The target is a transposon protein from Burkholderiales.

Target sequence: MHPLFTDAEHTALQANGQQSRQCHNFDPMPVVKLFTPDANGTWLLSEIDPDDPDRAYGLCDVGIGMPELGWVSLQELAEVRGPMRMPIARDMHFRARKTLNAYARDARLAGGIVM

Starting binder sequence: MEELKKEARKINLEIVELYKKGEMTEEKKEEFIKRFKEVLKKIKEIQGGYLDKLISEEGLIKRLFRQAEKIAEEEQ

The two are predicted to dock like this:
């Protein structure tokens, strides 16, 4: 059982990772939104690396308003605790409305991830 | 905290403008780095050291200039 997201989300992230290997212009919708309840971090994840199940790809803002696309360690995310010792949580109400790159472009323009 | 995020964004946008004009120098980079480190210091005082487990200060500085240079290239 993965601590960060549901089995369905995990399966979707894996499927996107496989398709990304086959399609060089693949730009999926993000699957899951993670956030720090006691800080300002936000992650929109779209893929898991088929060669390394600990590596996920997404739009990442560690809490300073500088969102960037990149790879993150799922184990490291699961170990993060904010200043009030709260773990990273999943946004149960998240529904992607645009592709990951569209979120990234809007975030650069806004100086933060915009939902 | 929102003022600190706005200052970080202001620094980023100022760097973008210098890259667009072709006016970035090593002296200006050093000035931006000092200014950005002051912002990070204040952010760490509010949020504690959990950021250090995610990304180093050196990594954040590299990201600051890399993002600005990319934005400048995309807007030309």
């Amino acid at each position: 059982m993965h601590p960060l997201f549901t089995d369905a989300e995990h399966t979707a992230l894996q499927a996107n990772g496989q398709q990304s290997r086959q399609c060089h212009n693949f730009d999926p919708m993000p699957v899951v939104k993670l956030f720090t309840p006691d800080a300002n971090g936000t992650w929109l994840l779209s893929e898991i690396d088929p060669d390394d199940p600990d590596r996920a790809y997404g739009l990442c803002d560690v809490g300073i308003g500088m969102p960037e696309l990149g790879w993150v360690s799922l184990q490291e995310l699961a170990e993060v605790r904010g200043p009030m010792r709260m773990p990273i949580a999943r946004d149960m109400h998240f529904r992607a409305r645009k592709t990951l790159n569209a979120y990234a472009r809007d975030a650069r323009l806004a100086g933060g991830i915009v939902m | 905290m929102e003022e600190l995020k706005k200052e970080a964004r202001k620094i980023n946008l100022e760097i973008v403008e210098l890259y667009k004009k072709g006016e970035m120098t090593e002296e200006k980079k050093e000035e931006f780095i000092k200014r950005f480190k002051e912002v990070l210091k204040k952010i760490k005082e509010i949020q504690g050291g959990y950021l250090d487990k995610l990304i180093s200060e050196e990594g954040l500085i590299k990201r600051l200039f890399r993002q600005a240079e990319k934005i400048a290239e995309e807007e030309q």

All structures and binding effects here are computed rather than measured, and the predictions may be mistaken.

## Step 1: Positions 50 and 64

The starting binder is the first incumbent, meaning the best design so far. It receives two mutations, tyrosine 50 to leucine and leucine 64 to isoleucine. Tyr50, in helix 3, lies against target Ala39 and Val80 and hydrogen-bonds to the backbone of target Val62. Leu64, in helix 4, rests on target Met66.

The pair underperforms in silico. No reliable binding pose emerges, so new contacts cannot be read. Leucine cannot supply tyrosine's hydrogen bond, but either mutation could be responsible.

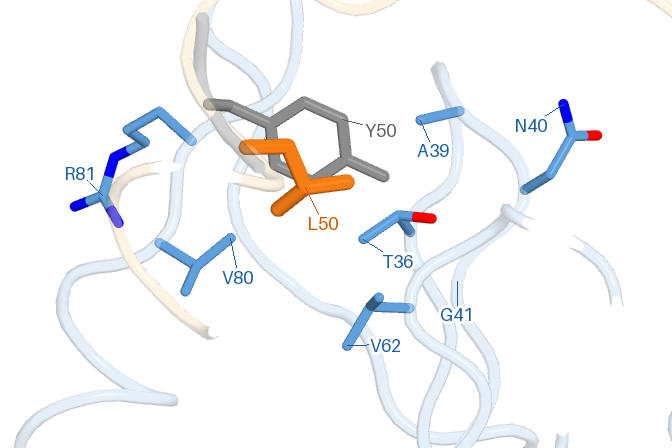
Tyrosine 50 to leucine near target Ala39, Val62 and Val80, with the old side chain gray, the new one orange and target residues blue. The close-ups each come from a single predicted structure, whose polar contacts are dashed; the description keeps to bonds found in a majority of the models.

## Step 2: Positions 40 and 63

Leucine 40 to phenylalanine comes with arginine 63 to tyrosine. Leu40, in helix 2, grazes target Ile64. Arg63, in helix 4, lies along target Met66 and Glu68, forming a salt bridge with the latter.

This variant underperforms the incumbent in silico, and its placement on the target is uncertain. Lost charge pairing or crowding by the new rings could explain it.

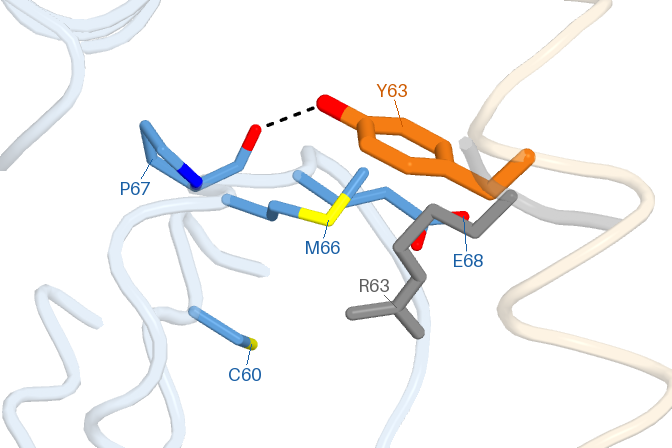
Arginine 63 to tyrosine, beside target Met66 and Glu68.

## Step 3: Position 71

The mutation is isoleucine 71 to leucine, in helix 4, where the isoleucine leans on target Arg108.

In silico, the two designs are about level, and the incumbent stays. Leu71 only brushes target Arg108 and Leu109, while contacts elsewhere come and go. These similarly sized hydrophobic residues appear roughly interchangeable here.

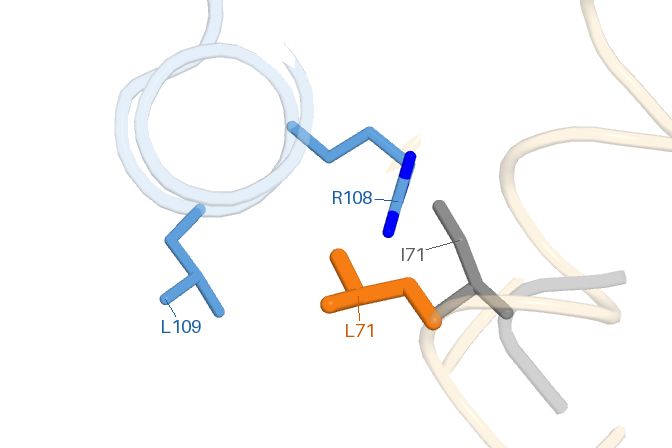
Isoleucine 71 to leucine, beside target Arg108 and Leu109.

## Step 4: Position 67

Glutamine 67 to histidine alters a helix 4 residue that hydrogen-bonds to the backbone of target Pro67 and touches target Glu68.

The variant roughly matches the incumbent in silico and is not kept. His67 trades those contacts for one with target Arg108, suggesting that glutamine's hydrogen bond is replaceable.

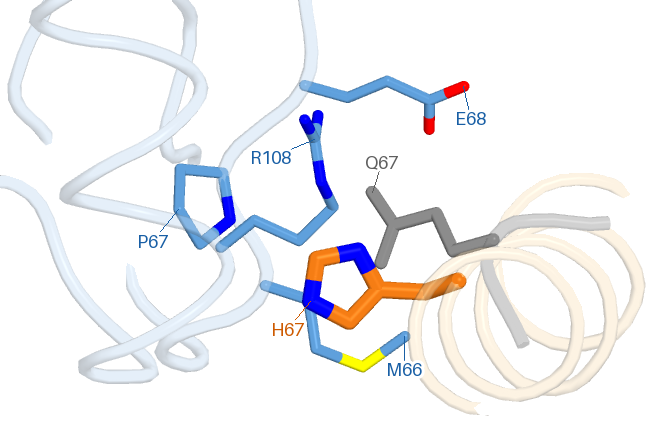
Glutamine 67 to histidine, among target Pro67, Glu68 and Arg108.

## Step 5: Positions 54 and 67

Leucine 54 to methionine is paired with glutamine 67 to isoleucine. Leu54, in helix 3, sits against target Trp43, Val62 and Val80. Gln67 meets target Pro67 and Glu68.

Together they outperform the incumbent in silico, and both are carried forward. Met54 keeps the same hydrophobic partners, and Ile67 settles on target Met66. Binder Arg9 also gains a hydrogen bond to the backbone of target Arg108. Methionine's flexibility or the nonpolar contact at 67 may help, but their contributions cannot be separated.

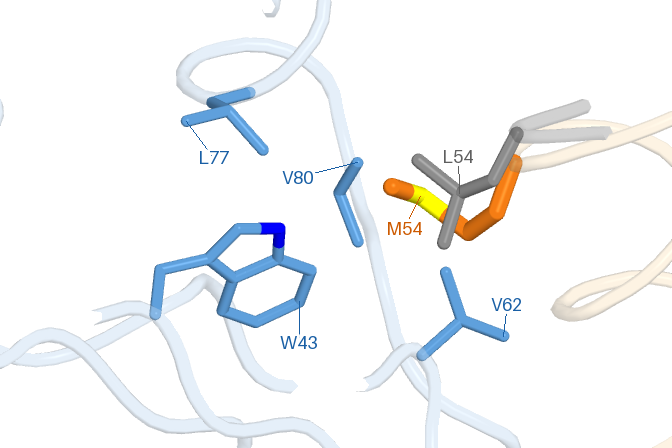
Leucine 54 to methionine, facing target Trp43, Val62 and Val80.

## Step 6: Position 47

In helix 2, the mutation is glutamine 47 to leucine. Gln47 makes only glancing contact with target Ala39, Asn40, Gly63 and Pro83.

Leucine outperforms it in silico by a wide margin, giving a new incumbent. Leu47 lightly touches target Ala39, Ile64 and Pro83. Binder Tyr50 gains contact with target Gly82, while binder Leu51 loses target Val62 and Ile64. These shifts hardly explain so large an effect, though removing an unpaired amide from mostly nonpolar surroundings may contribute.

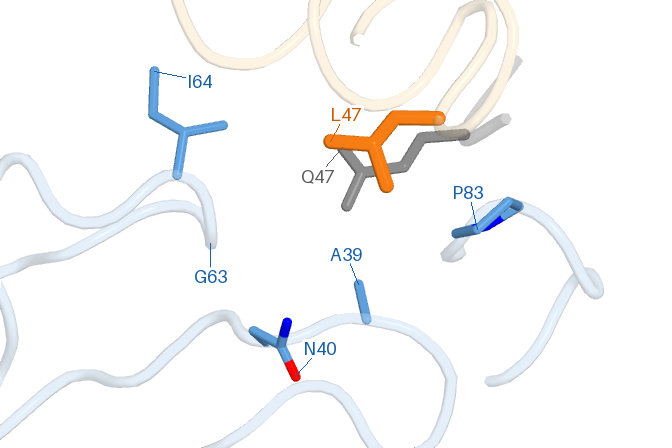
Glutamine 47 to leucine, near target Ala39, Ile64 and Pro83.

## Step 7: Position 36

Phenylalanine 36 to tyrosine adds a hydroxyl to a helix 2 ring that rests on target Met66.

In silico, the tyrosine version underperforms. Tyr36 merely skims target Ile64 and Met66, and binder Ile43 loses its contact with target Ile64. The polar hydroxyl probably fits poorly in this hydrophobic cluster.

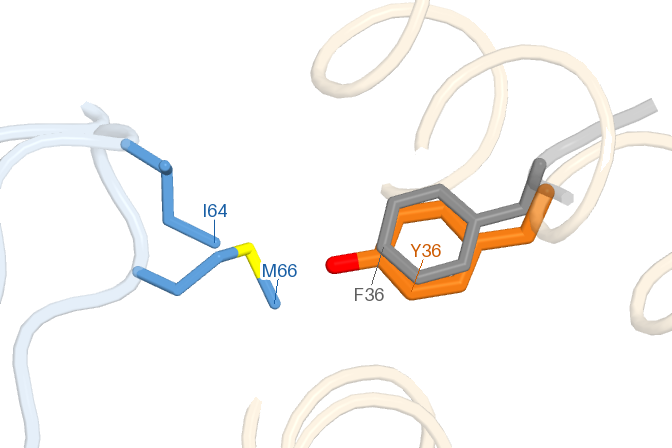
Phenylalanine 36 to tyrosine, beside target Ile64 and Met66.

## Step 8: Position 50

Tyrosine 50 to phenylalanine removes a hydroxyl. In the incumbent, Tyr50 nestles among target Thr36, Ala39, Val62, Val80, Gly82 and Pro83, hydrogen-bonding to the Val62 backbone.

The mutant underperforms heavily in silico. Phe50 retains much of the packing and adds target Arg81, but loses Val62, Pro83 and the hydrogen bond. The hydroxyl likely anchors the ring, which also fits the leucine result in step 1.

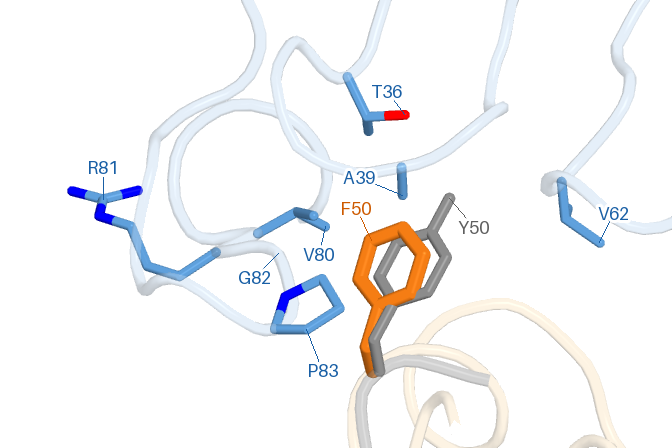
Tyrosine 50 to phenylalanine, among target Ala39, Val62, Val80 and Pro83.

## Step 9: Position 55

Isoleucine 55 to tryptophan changes a loop residue that is just within reach of target Val62.

The incumbent stands, as tryptophan greatly underperforms in silico. Trp55 presses more fully on target Val62, while binder Arg63 loses a hydrogen bond to the backbone of target Met66. The contacts leave the size of the drop unexplained, though the loop may depend on isoleucine's shape.

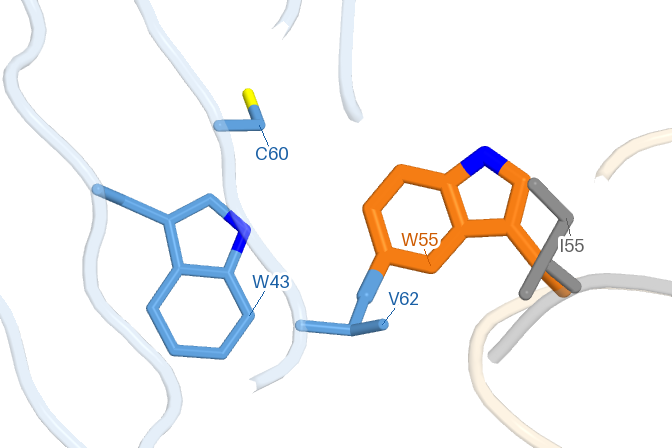
Isoleucine 55 to tryptophan, near target Trp43, Cys60 and Val62.

## Step 10: Position 2

Glutamate 2 to aspartate shortens a helix 1 side chain that grazes target Asn40.

Performance in silico is essentially unchanged, so Glu2 remains. Asp2 has no lasting contact with the target. With the charge preserved, losing so marginal a contact seems to cost little.

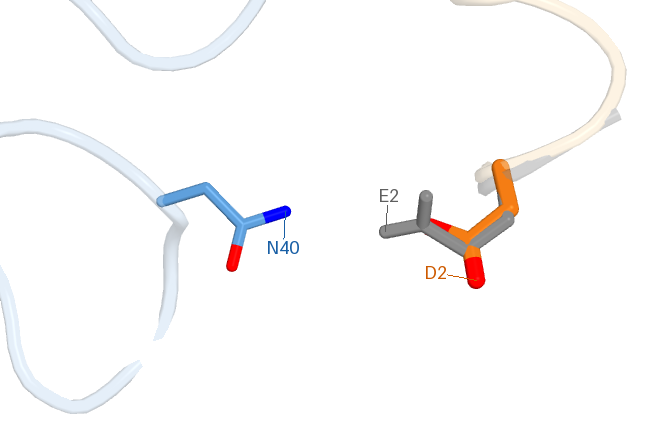
Glutamate 2 to aspartate, near target Asn40.

## Step 11: Position 40

Leucine 40 to alanine trims a side chain that touches target Ile64 only lightly.

Alanine underperforms sharply in silico. It makes no persistent target contact, and binder Ile43 comes away from target Ile64. Leu40 probably supports the surrounding hydrophobic packing, showing that a residue can matter with little direct contact.

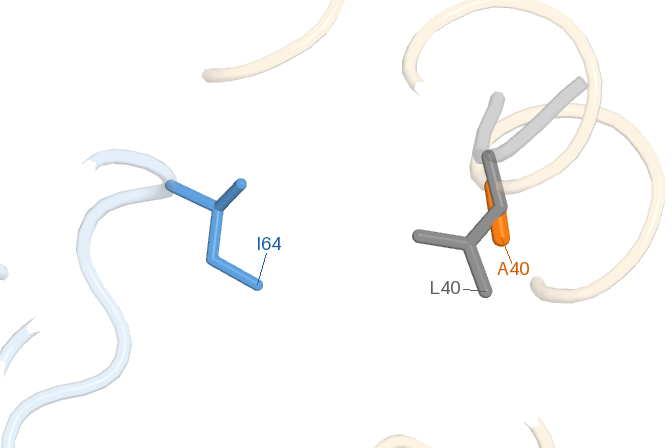
Leucine 40 to alanine, near target Ile64.

## Step 12: Position 71

Isoleucine 71 to glutamate introduces a negative charge where the incumbent's side chain lies against target Arg108 and Leu109.

In silico, this design underperforms by a large margin. Glu71 touches target Arg108 without forming a salt bridge and loses Leu109, while binder Lys70 also slips off Arg108. Given that leucine is tolerated, the site seems to favor a nonpolar partner for leucine and the arginine's hydrocarbon stem on the target.

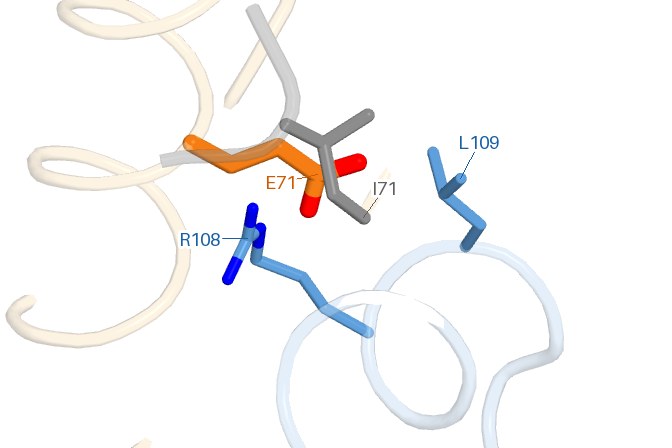
Isoleucine 71 to glutamate, beside target Arg108 and Leu109.

## Step 13: Positions 5 and 55

Lysine 5 to tyrosine accompanies isoleucine 55 to leucine. Lys5, in helix 1, lies against target Ile64, and Ile55 brushes target Val62.

The combination strongly underperforms in silico. Yet Tyr5 touches target Asn40, Gly63 and Ile64, hydrogen-bonding to Asn40 and the Gly63 backbone, and Leu55 sits more firmly on target Val62. These added contacts do not explain the decline, and this step cannot apportion it between the mutations.

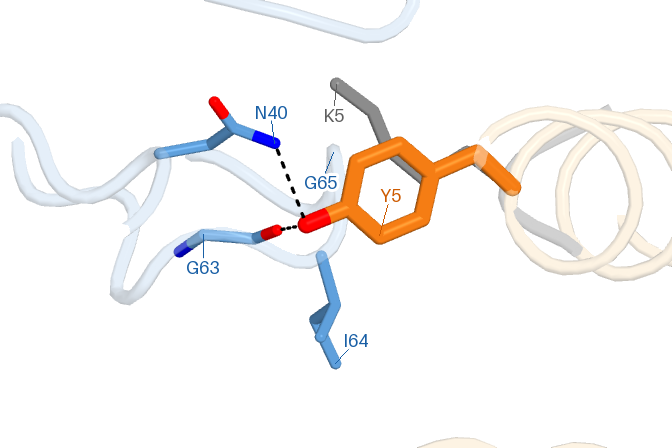
Lysine 5 to tyrosine, near target Asn40, Gly63 and Ile64.

## Step 14: Position 63

The mutation is arginine 63 to histidine. Arg63 lies along target Met66 and Glu68, with a hydrogen bond to the Met66 backbone and a salt bridge to Glu68.

Histidine substantially underperforms arginine in silico. It preserves the packing and hydrogen bond but, being shorter and mostly neutral, loses the salt bridge. Charge pairing is therefore the likely requirement, consistent with the tyrosine in step 2.

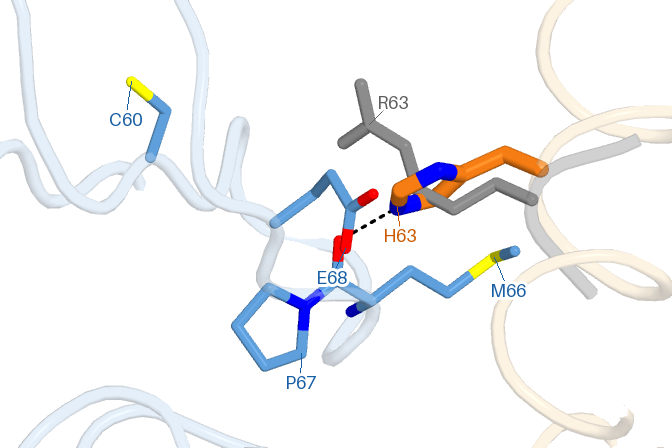
Arginine 63 to histidine, beside target Met66 and Glu68.

## Step 15: Position 5

Lysine 5 to tyrosine now appears alone, replacing the lysine that rests on target Ile64.

It underperforms in silico, though less severely than the pair in step 13. Tyr5 again hydrogen-bonds to target Asn40 and the Gly63 backbone and touches Ile64, while binder Ile43 loses contact with that isoleucine. The ring may disturb existing packing. The comparison also suggests that Leu55 adds its own penalty.

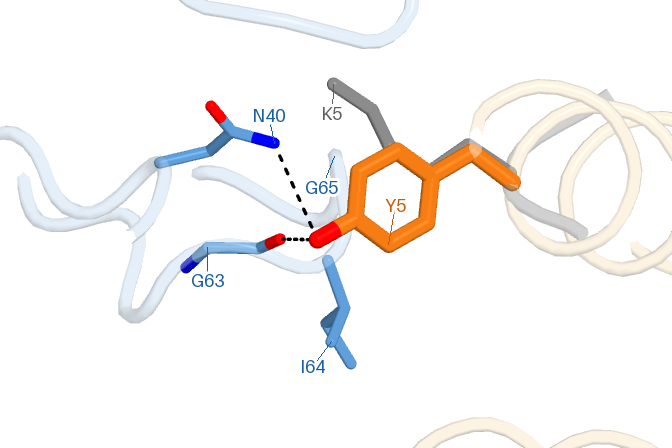
Lysine 5 to tyrosine as a single mutation, near target Asn40, Gly63 and Ile64.

## Step 16: Position 67

Isoleucine 67 to leucine moves the branch point of a side chain that rests on target Met66.

The leucine design outperforms the incumbent in silico and replaces it. Leu67 touches both target Met66 and Arg108, although binder Arg63 gives up its backbone hydrogen bond to Met66. Spanning both residues probably helps, since histidine and isoleucine each reach only one. Leucine also tends to suit helices better than isoleucine.

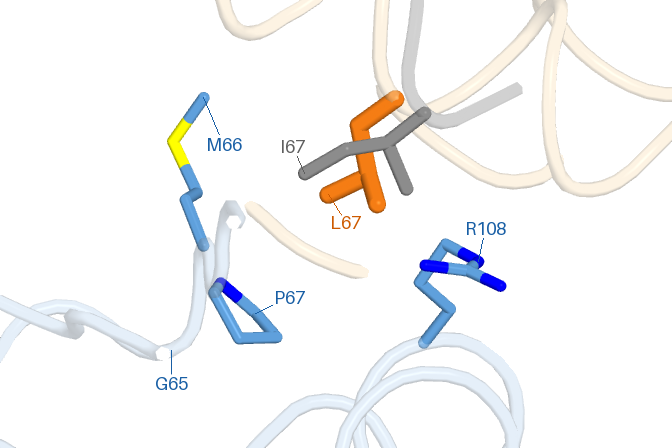
Isoleucine 67 to leucine, between target Met66 and Arg108.

## What the target favors

The best design carries glutamine 47 to leucine, leucine 54 to methionine and glutamine 67 to leucine. It far outperforms the starting binder in silico, with a confidently predicted interface.

Final binder sequence: MEELKKEARKINLEIVELYKKGEMTEEKKEEFIKRFKEVLKKIKEILGGYLDKMISEEGLIKRLFRLAEKIAEEEQ

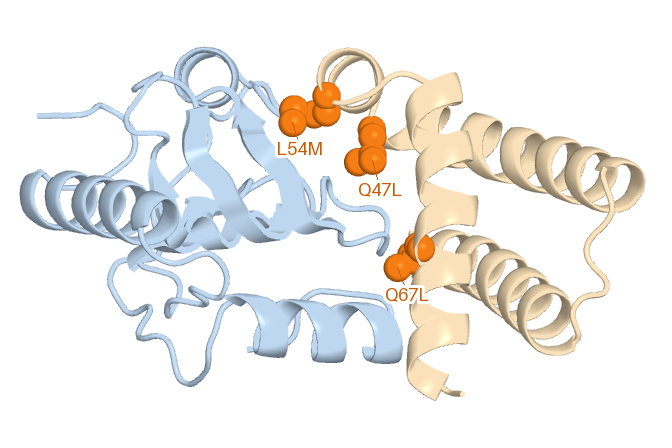
The final complex, with the target pale blue, the binder pale orange and side chains that differ from the start as orange spheres.

The predictions favor hydrophobic cover for target Ile64 and Met66, supplied by binder Phe36, Ile43, Leu60, Leu64 and Leu67, with apparent support from Leu40. Nearby, they favor leucine over glutamine at binder position 47. Position 50 prefers tyrosine, offering both a ring and a hydroxyl for the backbone of target Val62. Met54 covers target Trp43, Val62 and Val80, though its individual benefit is untested.

Target Glu68 favors a positive partner, especially binder Arg63, with Arg66 alongside. Target Arg108 takes nonpolar contact from binder positions 67 and 71 and a salt bridge from binder Glu74, while binder Arg9 hydrogen-bonds to its backbone.

On the binder, the predictions argue against adding a hydroxyl at 36 or removing one at 50, shrinking Leu40, neutralizing Arg63, placing glutamate at 71, and replacing Lys5 with tyrosine or Ile55 with tryptophan or, probably, leucine. Extra contacts alone do not ensure better predicted binding.